# A Minibinder for a Bacterial DUF5615 Protein: Notes on Interface Chemistry

The target is a bacterial DUF5615 domain-containing protein; the sequence shown may be only one domain of it.

Target sequence: MNFLIDAQLPPALAHLIISLGHHAVHVEDATLLLATDKAIWDYAVQHQHMIITKDEDFKNMLLLATTSRTPVVWVRIGNCSNAALTRWLLPLFPQVLEYLRQGEYLIELY

Starting binder sequence: QPASRRASAGNGRYWRIEPDPAMDDASLEYAIRVLEEALEAGLPGPYAAELREIYEELLEERRRRQ

Folding the sequences together gives this model.
């Protein structure tokens, strides 16, 4: 699977996903750190990247899409350290990956 | 184990996953294993330090459960 990690999430998360045998890039490393959410969405759709984000905008773009779309993993955790976020998110990955493999387009983690 | 359920929104259905606030032993061991493999494979220095800190926190948690 091929993932794009949004700015609110740590770059280390992309490296963890790579260690699990997938492709991942953080928006900082894709030169998208200053891009609008629309530009990030268009990039992800064009390159078939699944988006991991804390931002509701990508969920809304997914639900409004009529032709081309990509899966969105919407992380609804409050403000926390990168360490706390990673500790919280990492054990959820087997279920997230399984639902994405089954063809689900929206996964909300709350 | 995390709870999950299917929901309906917009043009289809989706999954909502509620994390277990108390990480079960299987999830703890999984997280430890993934971090061990990532650190062993080599990572850029700043990311390696951050992941090592998390890894040591998880090892301490495993020790507390024994």
């Amino acid at each position: 699977m091929n993932f794009l990690i949004d700015a609110q999430l740590p770059p280390a998360l992309a490296h963890l996903i790579i260690s699990l045998g997938h492709h991942a890039v953080h928006v900082e490393d894709a030169t998208l750190l200053l891009a609008t959410d629309k530009a990030i969405w268009d990039y992800a759709v064009q390159h078939q990247h699944m988006i991991i984000t804390k931002d509701e905008d990508f969920k809304n773009m997914l639900l409004l899409a009529t032709t081309s779309r990509t899966p969105v993993v919407w992380v609804r955790i409050g403000n926390c350290s990168n360490a706390a976020l990673t500790r919280w998110l990492l054990p959820l990955f087997p279920q997230v990956l399984e639902y994405l493999r089954q063809g689900e387009y929206l996964i909300e983690l709350y | 184990q995390p709870a999950s359920r299917r929901a309906s929104a917009g043009n289809g259905r989706y999954w909502r996953i509620e994390p277990d606030p108390a990480m079960d032993d299987a999830s703890l061991e999984y997280a430890i294993r993934v971090l061990e493999e990532a650190l062993e494979a080599g990572l850029p220095g700043p990311y390696a330090a951050e992941l090592r800190e998390i890894y040591e926190e998880l090892l301490e948690e495993r020790r507390r459960r024994q």

All structures and binding outcomes in these notes come from computational prediction; none was measured in a laboratory.

## Strand 2 and the faces of the two helices

The first mutant carries R16H + I17A + V34Q + E61S. On the binder's second strand, Arg16 forms a salt bridge with target Glu108 and packs against Glu108 and Tyr110, although target Arg76, of like charge, is close by. Its neighbor Ile17 sits among target Leu92, Gln95, Tyr99, Ile107 and Leu109, and its backbone pairs with Glu108 and Tyr110. Val34, on helix 1, rests against target Leu20 and Leu90. Glu61, on helix 2, has no steady contact with the target. Judged against the running best, this combination is predicted to confer diminished binding, so the starting design stays. The model cannot place the mutant with confidence, which leaves no new contacts to read. One likely contributor is Ala17, whose side chain is much smaller than isoleucine's and can fill less of that greasy pocket, but four swaps came together and none can be singled out.

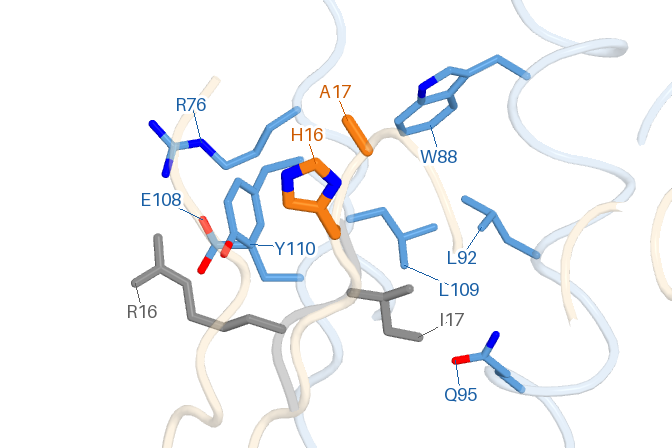
Close-up of I17A and R16H laid onto the earlier design's pose, with the old side chains in gray, the new ones in orange and target residues including Leu92, Gln95, Glu108 and Tyr110 in blue. Only one of the repeated predictions is pictured each time, with dashes for its possible hydrogen bonds; the description keeps to bonds found in a majority of the models.

The next mutant is R5H + E50Q + L51Q + E57K. Arg5, on the binder's first strand, hydrogen-bonds to target Tyr110. The other three positions lie on helix 2: Glu50 packs against target Ala12, Leu51 against Ala12 and Leu16, and Glu57 makes only slight contact with target Arg87. The predicted consequence of the four swaps is weakened binding, and the running best is unchanged. Again the model offers no trustworthy placement. Gln51 is polar where leucine met a nonpolar surface, which probably hurts, though its share of the loss is unknown.

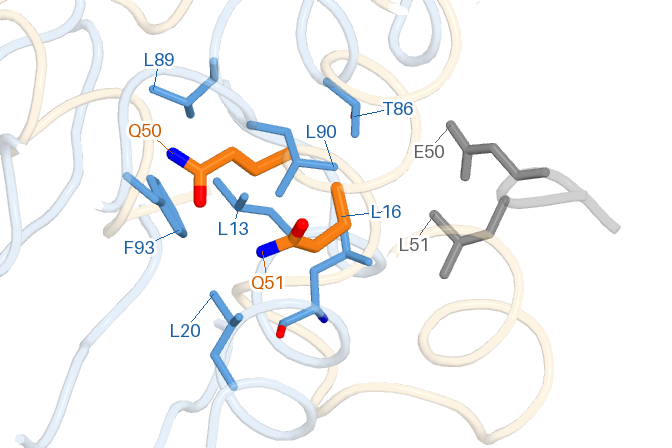
Close-up of E50Q and L51Q laid onto the earlier design's pose, near target Leu13, Leu16, Leu20 and Thr86.

Now take R13G + L43K + Y47W + E50K. Arg13, on strand 2, forms a salt bridge with target Glu104. Leu43, in the loop between the helices, packs on target His15. Tyr47, on helix 2, covers target Pro11 and His15, and Glu50 sits one helical turn or so further along, against Ala12. When these swaps are introduced into the running best, binding is predicted to be weakened, and the mutant is set aside. Its pose is too uncertain to interpret. Gly13 has no charged side chain with which to keep the salt bridge to Glu104, a plausible part of the loss, but the combination hides each swap's contribution.

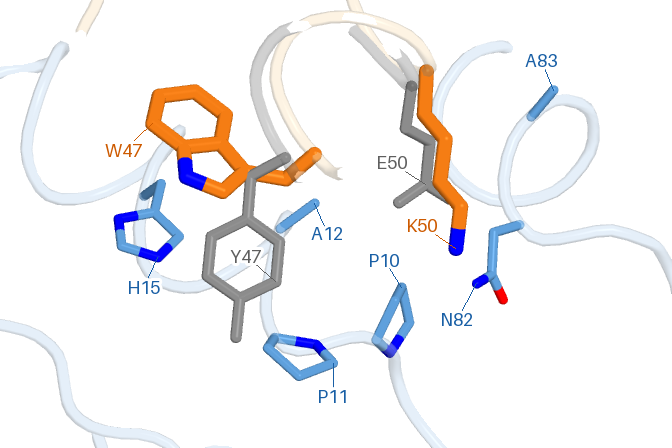
Close-up of Y47W and E50K, with target Pro11, Ala12, His15 and Ala83 among the residues drawn.

## The strand pair and the loop between the helices

The mutant A9E + W15R changes both strands. Ala9, on strand 1, only grazes target Leu63. Trp15, on strand 2, packs against target Tyr99 and Glu104, hydrogen-bonds to Glu104, and pairs through its backbone with Leu106 and Glu108. The binder is predicted to be on par with the running best, which stays in place. Arg15 keeps the packing and the backbone pairing, and now forms a salt bridge with Glu104, as its positive charge allows. Glu9 finds no steady contact. Elsewhere, binder Arg13 gains backbone pairing with Leu106 and Tyr14 gains a hydrogen bond to Glu108, while Pro2 loses Leu92, Ser4 its hydrogen bond to Tyr99, and Arg5 its hydrogen bond to Tyr110. Gains and losses may roughly cancel.

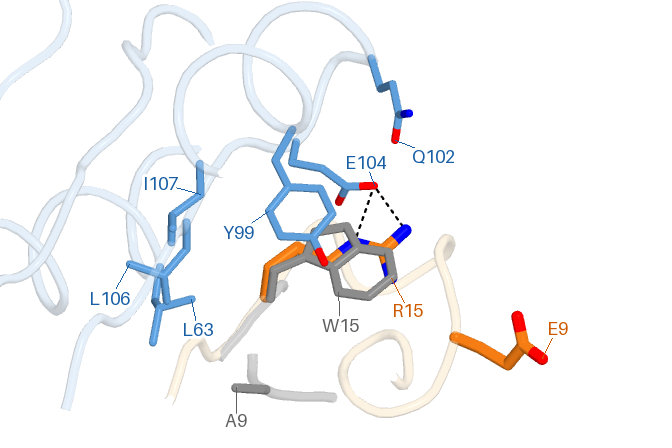
Close-up of W15R and A9E, with target Leu63, Tyr99, Glu104 and Leu106 among the residues drawn.

L43T is a single swap in the loop between the helices, where Leu43 packs on target His15. Judged against the running best, L43T is predicted to confer no real change in binding, and it is not carried forward. Thr43 still packs on His15, and Arg13 gains backbone pairing with target Leu106. The smaller threonine apparently suffices for this modest contact.

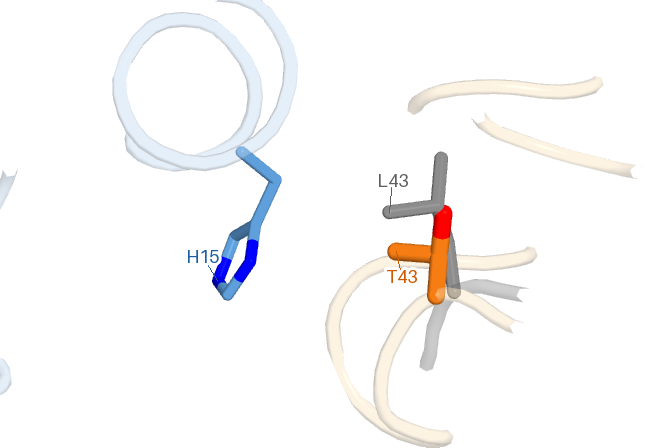
Close-up of L43T beside target His15.

G12Y is another single swap, near the start of strand 2. Gly12 has no side chain beyond a hydrogen and makes no steady contact with the target. The predicted consequence of G12Y is greatly strengthened binding, and this mutant becomes the running best. Tyr12 packs against target Leu63 and Leu106. Binder Tyr14 also gains a hydrogen bond to Glu108, and Ile17 reaches Val96. There are costs: Arg5 loses its hydrogen bond to Tyr110, and Trp15 loses both its hydrogen bond to Glu104 and its backbone pairing with Leu106. The likely reason for the net gain is that a large aromatic ring now covers two leucines that glycine left bare. Because the swap is alone, the predicted gain belongs to it.

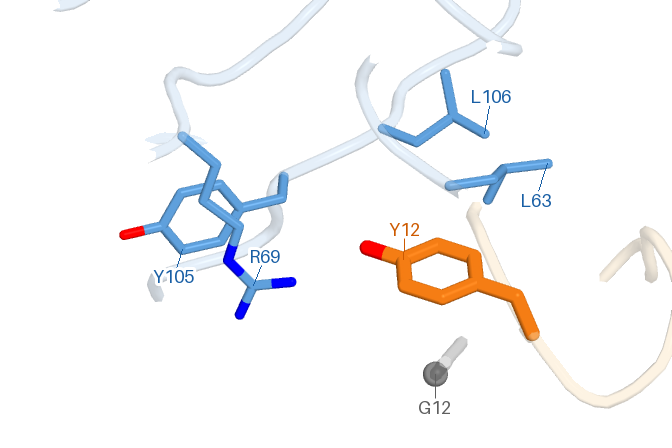
Close-up of G12Y, with target Leu63, Arg69, Tyr105 and Leu106.

## The N-terminal loop and the turn into helix 1

P2A alters the loop at the binder's N-terminus, where Pro2 packs on target Leu92. When P2A is introduced into the running best, binding is predicted to be weakened, and proline is kept. Ala2 has only slight contact with Leu92 and Gln95, although binder Met23 gains packing on target Arg87. Alanine's smaller side chain probably covers Leu92 less well.

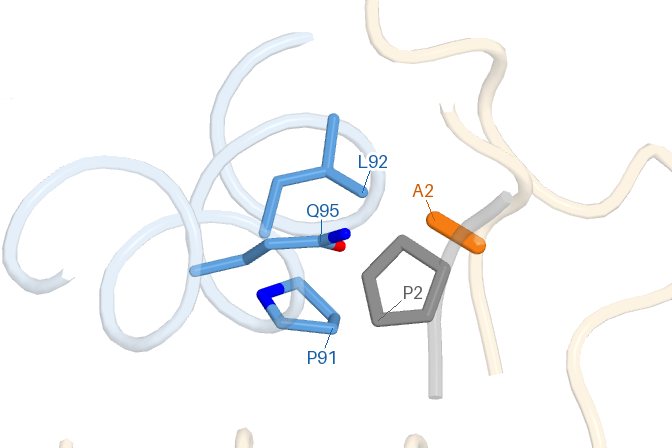
Close-up of P2A, with target Pro91, Leu92 and Gln95.

P2A + W15I pairs that swap with one on strand 2. In the running best, Pro2 packs on Leu92, while Trp15 packs on target Tyr99 and Glu104 and pairs through its backbone with Glu108. The predicted binding of this mutant is on par with the running best, so nothing is carried forward. Ala2 now makes a backbone hydrogen bond to Gln95. Ile15 keeps the packing on Tyr99 and Glu104, and its backbone pairs with both Leu106 and Glu108. Arg16 loses its packing on Glu108. Since P2A alone is predicted to be weaker, Ile15 may offset some of the cost in this setting.

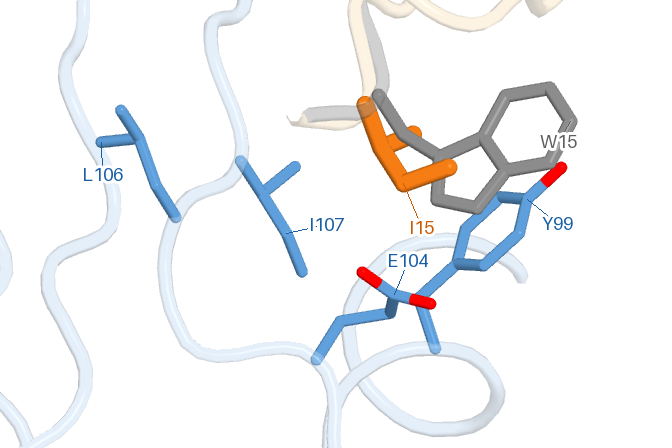
Close-up of W15I, with target Tyr99, Glu104, Leu106 and Ile107.

P19A + Y55L touches two distant places. Pro19, in the loop after strand 2, packs on target Trp88 and Leu92. Tyr55, on helix 2, makes no steady contact with the target. Judged against the running best, P19A + Y55L is predicted to confer much improved binding, and both swaps are carried forward. Ala19 keeps Trp88 and Leu92 and adds backbone pairing with target Tyr110; Leu55 still makes no steady contact. Trp15 regains pairing with Leu106, Leu43 reaches Ser19, and Glu50 gains a hydrogen bond to His15, while Val34 loses Leu20 and Tyr47 loses Pro11. Alanine's backbone can form a hydrogen bond that proline's cannot, which may explain part of the gain. Leu55 could also matter within the binder itself, and the pair was never separated.

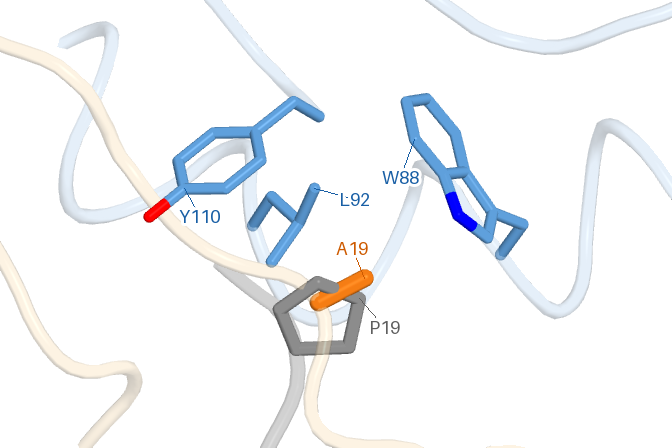
Close-up of P19A, with target Trp88, Leu92 and Tyr110.

## Position 15 and the helix surfaces

The mutant W15I + E50I starts from this new background. Trp15 packs on target Tyr99 and Glu104, hydrogen-bonds to Glu104, and pairs with Leu106 and Glu108. Glu50 packs on Ala12 and hydrogen-bonds to His15. The predicted consequence is weakened binding, and the running best stays. Ile15 keeps its packing and pairing and adds Ile107; Ile50 moves its contact to Ala83. Pro2 gains packing on, and a backbone hydrogen bond to, Gln95, and Tyr12 gains Leu62. Against that, Ile17 loses Leu92 and Val96, and binder Asp24 loses a salt bridge with target Arg87. With gains and losses on both sides, the contacts do not settle the cause.

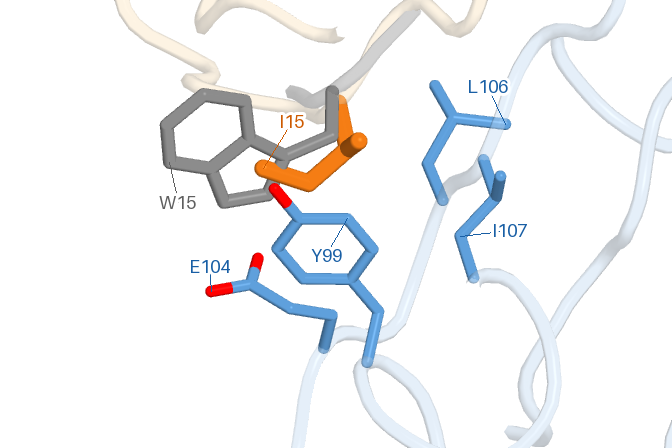
Close-up of W15I, with target Tyr99, Glu104, Leu106 and Ile107.

A31S is a small swap on helix 1, where Ala31 makes slight contact with target Thr86, Arg87 and Leu90. When A31S is introduced into the running best, binding is predicted to be left essentially unchanged, and alanine is retained. Ser31 packs on Leu90. Pro2 gains packing and a backbone hydrogen bond at Gln95, and Met23 gains Pro91; Ile17 loses Leu92, Asp24 its salt bridge with Arg87, and Leu28 its packing on Arg87. Serine is nearly as small as alanine, so it probably fits the same space.

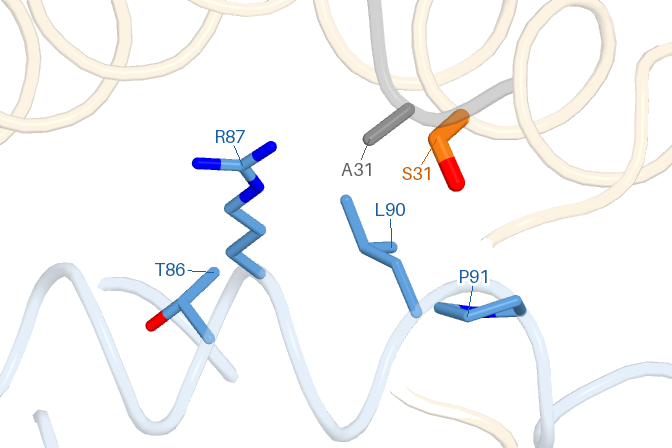
Close-up of A31S, with target Thr86, Arg87, Leu90 and Pro91.

W15I + A31S joins two swaps already seen. As before, Trp15 covers Tyr99 and Glu104, with a hydrogen bond to Glu104, and Ala31 lies lightly against Thr86, Arg87 and Leu90. This binder is predicted to be about as tight as the running best, which is kept. Ile15 adds Ile107 to its packing and keeps its backbone pairing; Ser31 packs on Leu90. Pro2 again gains Gln95 and Tyr12 gains Leu62, while Ile17, Asp24 and Leu28 lose the same contacts as with A31S alone. The two swaps seem to tolerate each other.

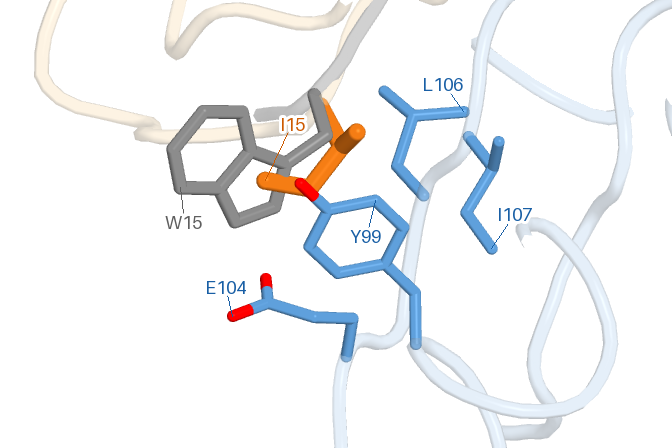
Close-up of W15I, with target Tyr99, Glu104, Leu106 and Ile107.

W15I alone isolates the strand position, with the same tryptophan contacts at the outset. Judged against the running best, W15I is predicted to confer no meaningful change in binding, and tryptophan stays. Ile15 packs on Tyr99, Glu104 and Ile107 and holds the pairing with Leu106 and Glu108. Pro2 gains a backbone hydrogen bond to Gln95, and Ile17 loses Leu92. Isoleucine's nonpolar contact with Ile107 may make up for the lost hydrogen bond to Glu104. The weaker W15I + E50I mutant therefore owes its predicted loss to more than position 15 alone.

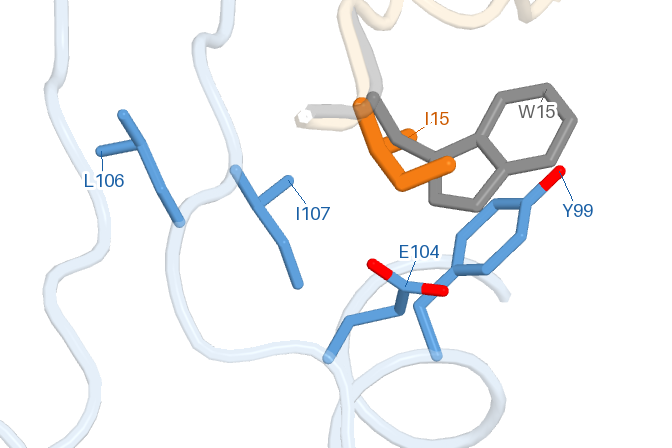
Close-up of W15I, with target Tyr99, Glu104, Leu106 and Ile107.

A3V + S27E + E50I + I54V spreads over strand 1 and both helices. Ala3 makes no steady contact. Ser27, on helix 1, only grazes target Arg87 and Pro91. On helix 2, Glu50 packs on Ala12 and hydrogen-bonds to His15, and Ile54 packs on Asn82, Ala83 and Thr86. The predicted consequence is strengthened binding, and all four swaps enter the running best. Val3 still makes no steady contact. Glu27 packs on Pro91, Ile50 on Asn82 and Ala83, and Val54 on Ala83, Thr86 and Arg87. Met23 gains Pro91 and Tyr30 gains Leu20 and Pro94, while Ile17 loses Leu92, Asp24 its salt bridge with Arg87, and Leu28 its packing there. Nonpolar Ile50 may suit Ala83, but it also appeared in a weaker mutant, so the credit remains with the group.

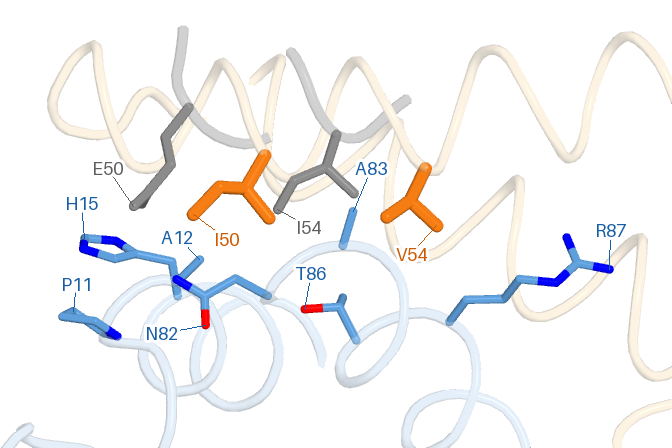
Close-up of I54V and E50I, with target Ala12, His15, Asn82, Ala83 and Arg87 among the residues drawn.

## The strand core and its surroundings

I17M + L35I alters two nonpolar positions. Ile17 packs on target Gln95, Val96, Tyr99, Ile107 and Leu109 and pairs with Glu108 and Tyr110; Leu35, on helix 1, packs on Leu90. When the two swaps are introduced into the running best, binding is predicted to be greatly weakened, and both are dropped. Yet Met17 keeps every listed contact and adds Leu92, and Ile35 still packs on Leu90. The contacts do not explain so large a loss.

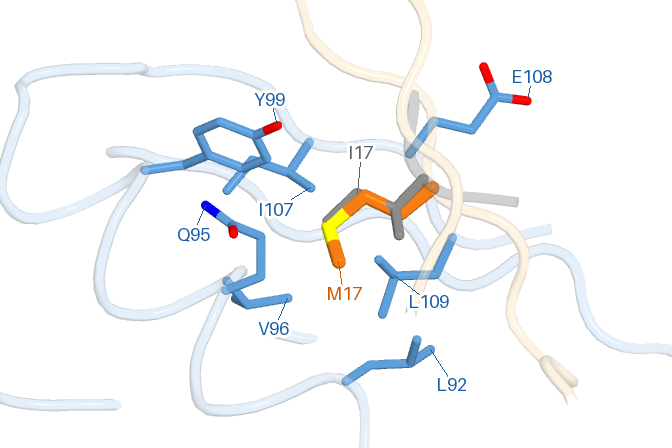
Close-up of I17M, with target Leu92, Val96, Tyr99, Ile107 and Leu109 among the residues drawn.

A9Y + Y14V + L35M + E53D changes both strands and both helices. Ala9 grazes target Lys59 and Leu63. Tyr14 packs on Leu106 and Glu108 and hydrogen-bonds to Glu108. Leu35 packs on Leu90, and Glu53, on helix 2, on Ala83. This binder is predicted to be much looser than the running best, which stands. Tyr9 packs on Lys59, Leu63 and Leu106, and Met35 adds Leu16, but Val14 keeps only Leu106 and Asp53 loses steady contact. Tyr12 shifts from Leu106 toward Leu62 and Arg69, gaining a hydrogen bond to Arg69; Arg6 loses a salt bridge with Glu104, and Tyr30 loses Leu20. Valine's side chain cannot hydrogen-bond to Glu108 as tyrosine's does, one possible cause among four swaps.

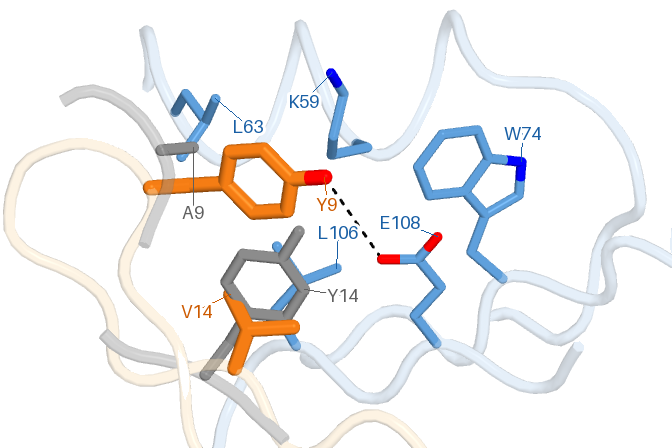
Close-up of Y14V and A9Y, with target Lys59, Leu63, Leu106 and Glu108 among the residues drawn.

W15I returns alone in the current background, where Trp15 packs on Tyr99 and Glu104 and pairs with Leu106 and Glu108, without the earlier hydrogen bond to Glu104. Judged against the running best, W15I is predicted to leave binding as it was, and it is not adopted. Ile15 adds Ile107 and keeps the pairing. Pro2 gains a backbone hydrogen bond to Gln95, and Tyr12 gains Leu62 and a hydrogen bond to Arg69. Both side chains offer nonpolar surface here, which may be why they are interchangeable.

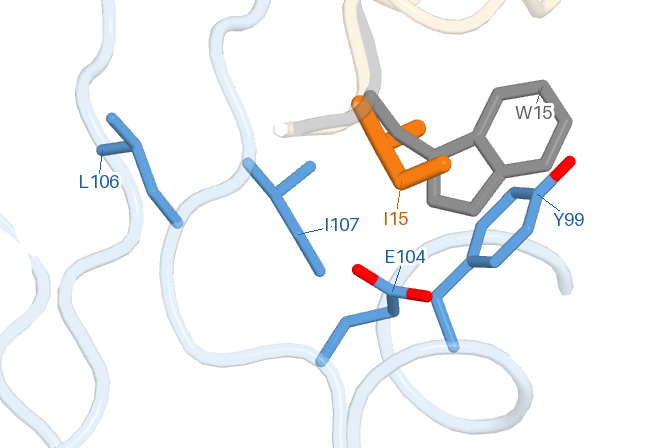
Close-up of W15I, with target Tyr99, Glu104, Leu106 and Ile107.

N11G + W15I adds a swap in the loop between the strands, where Asn11 makes no steady contact; Trp15 has the contacts just described. The predicted consequence is preserved binding, and the running best is retained. Gly11 also makes no steady contact, and the changes at Ile15, Pro2 and Tyr12 match those of W15I alone. Asn11 probably contributes little directly to the interface.

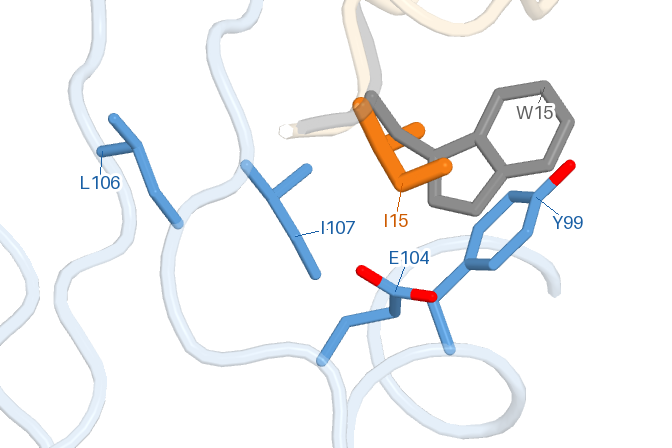
Close-up of W15I, with target Tyr99, Glu104, Leu106 and Ile107.

## The whole interface

The overall best is the mutant that brought in A3V + S27E + E50I + I54V on top of G12Y and P19A + Y55L. It is predicted to bind far better than the starting design.

Final binder sequence: QPVSRRASAGNYRYWRIEADPAMDDAELEYAIRVLEEALEAGLPGPYAAILREVLEELLEERRRRQ

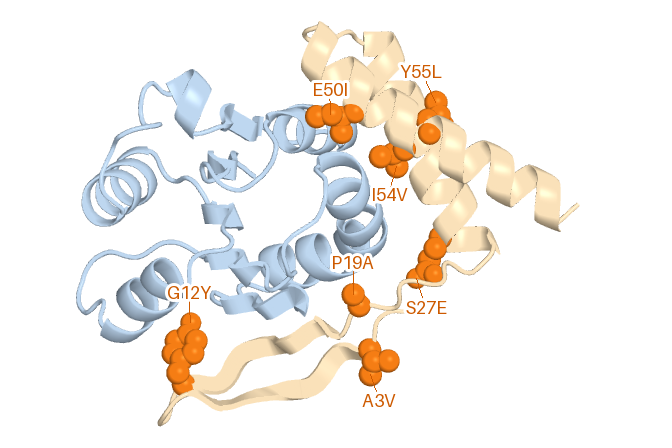
The whole final complex, with the target in pale blue, the binder in pale orange and the side chains that differ from the start as orange spheres.

What, then, does this target want? The predictions favor a binder whose second strand pairs with the target's edge around Leu106, Glu108 and Tyr110, with helices laid over a mostly nonpolar surface.

Position 12 gives the clearest lesson: a large aromatic side chain covers Leu63 and Leu106, and tyrosine is a large predicted gain over glycine on its own. Position 17 sits in the nonpolar core. Isoleucine is the safest choice, since alanine and methionine both appear in weaker mutants, though always with other swaps. Position 15 is forgiving: tryptophan and isoleucine are predicted to be equivalent, and arginine held level alongside A9E.

Charge should complement the target's. Arg16 meets Glu108 and Arg6 meets Glu104, while Tyr14 offers Glu108 a hydrogen bond. In the loops, proline at position 2 is favored over alanine for covering Leu92, and alanine at 19 is a reasonable choice, though its gain is shared with Leu55.

On the helices, keep nonpolar side chains at 34, 35 and 51, facing Leu20, Leu90, Ala12 and Leu16. Small residues suit position 31, and position 43 accepts leucine or threonine. Isoleucine at 50 belongs to the best design but also to a weaker one, so its value seems to depend on its partners.

Avoid polar swaps where the binder meets leucines, and avoid trimming the side chain at position 17. Treat both as cautions, since the supporting mutants carried several swaps at once. And remember I17M + L35I: keeping the contacts does not guarantee keeping the predicted affinity.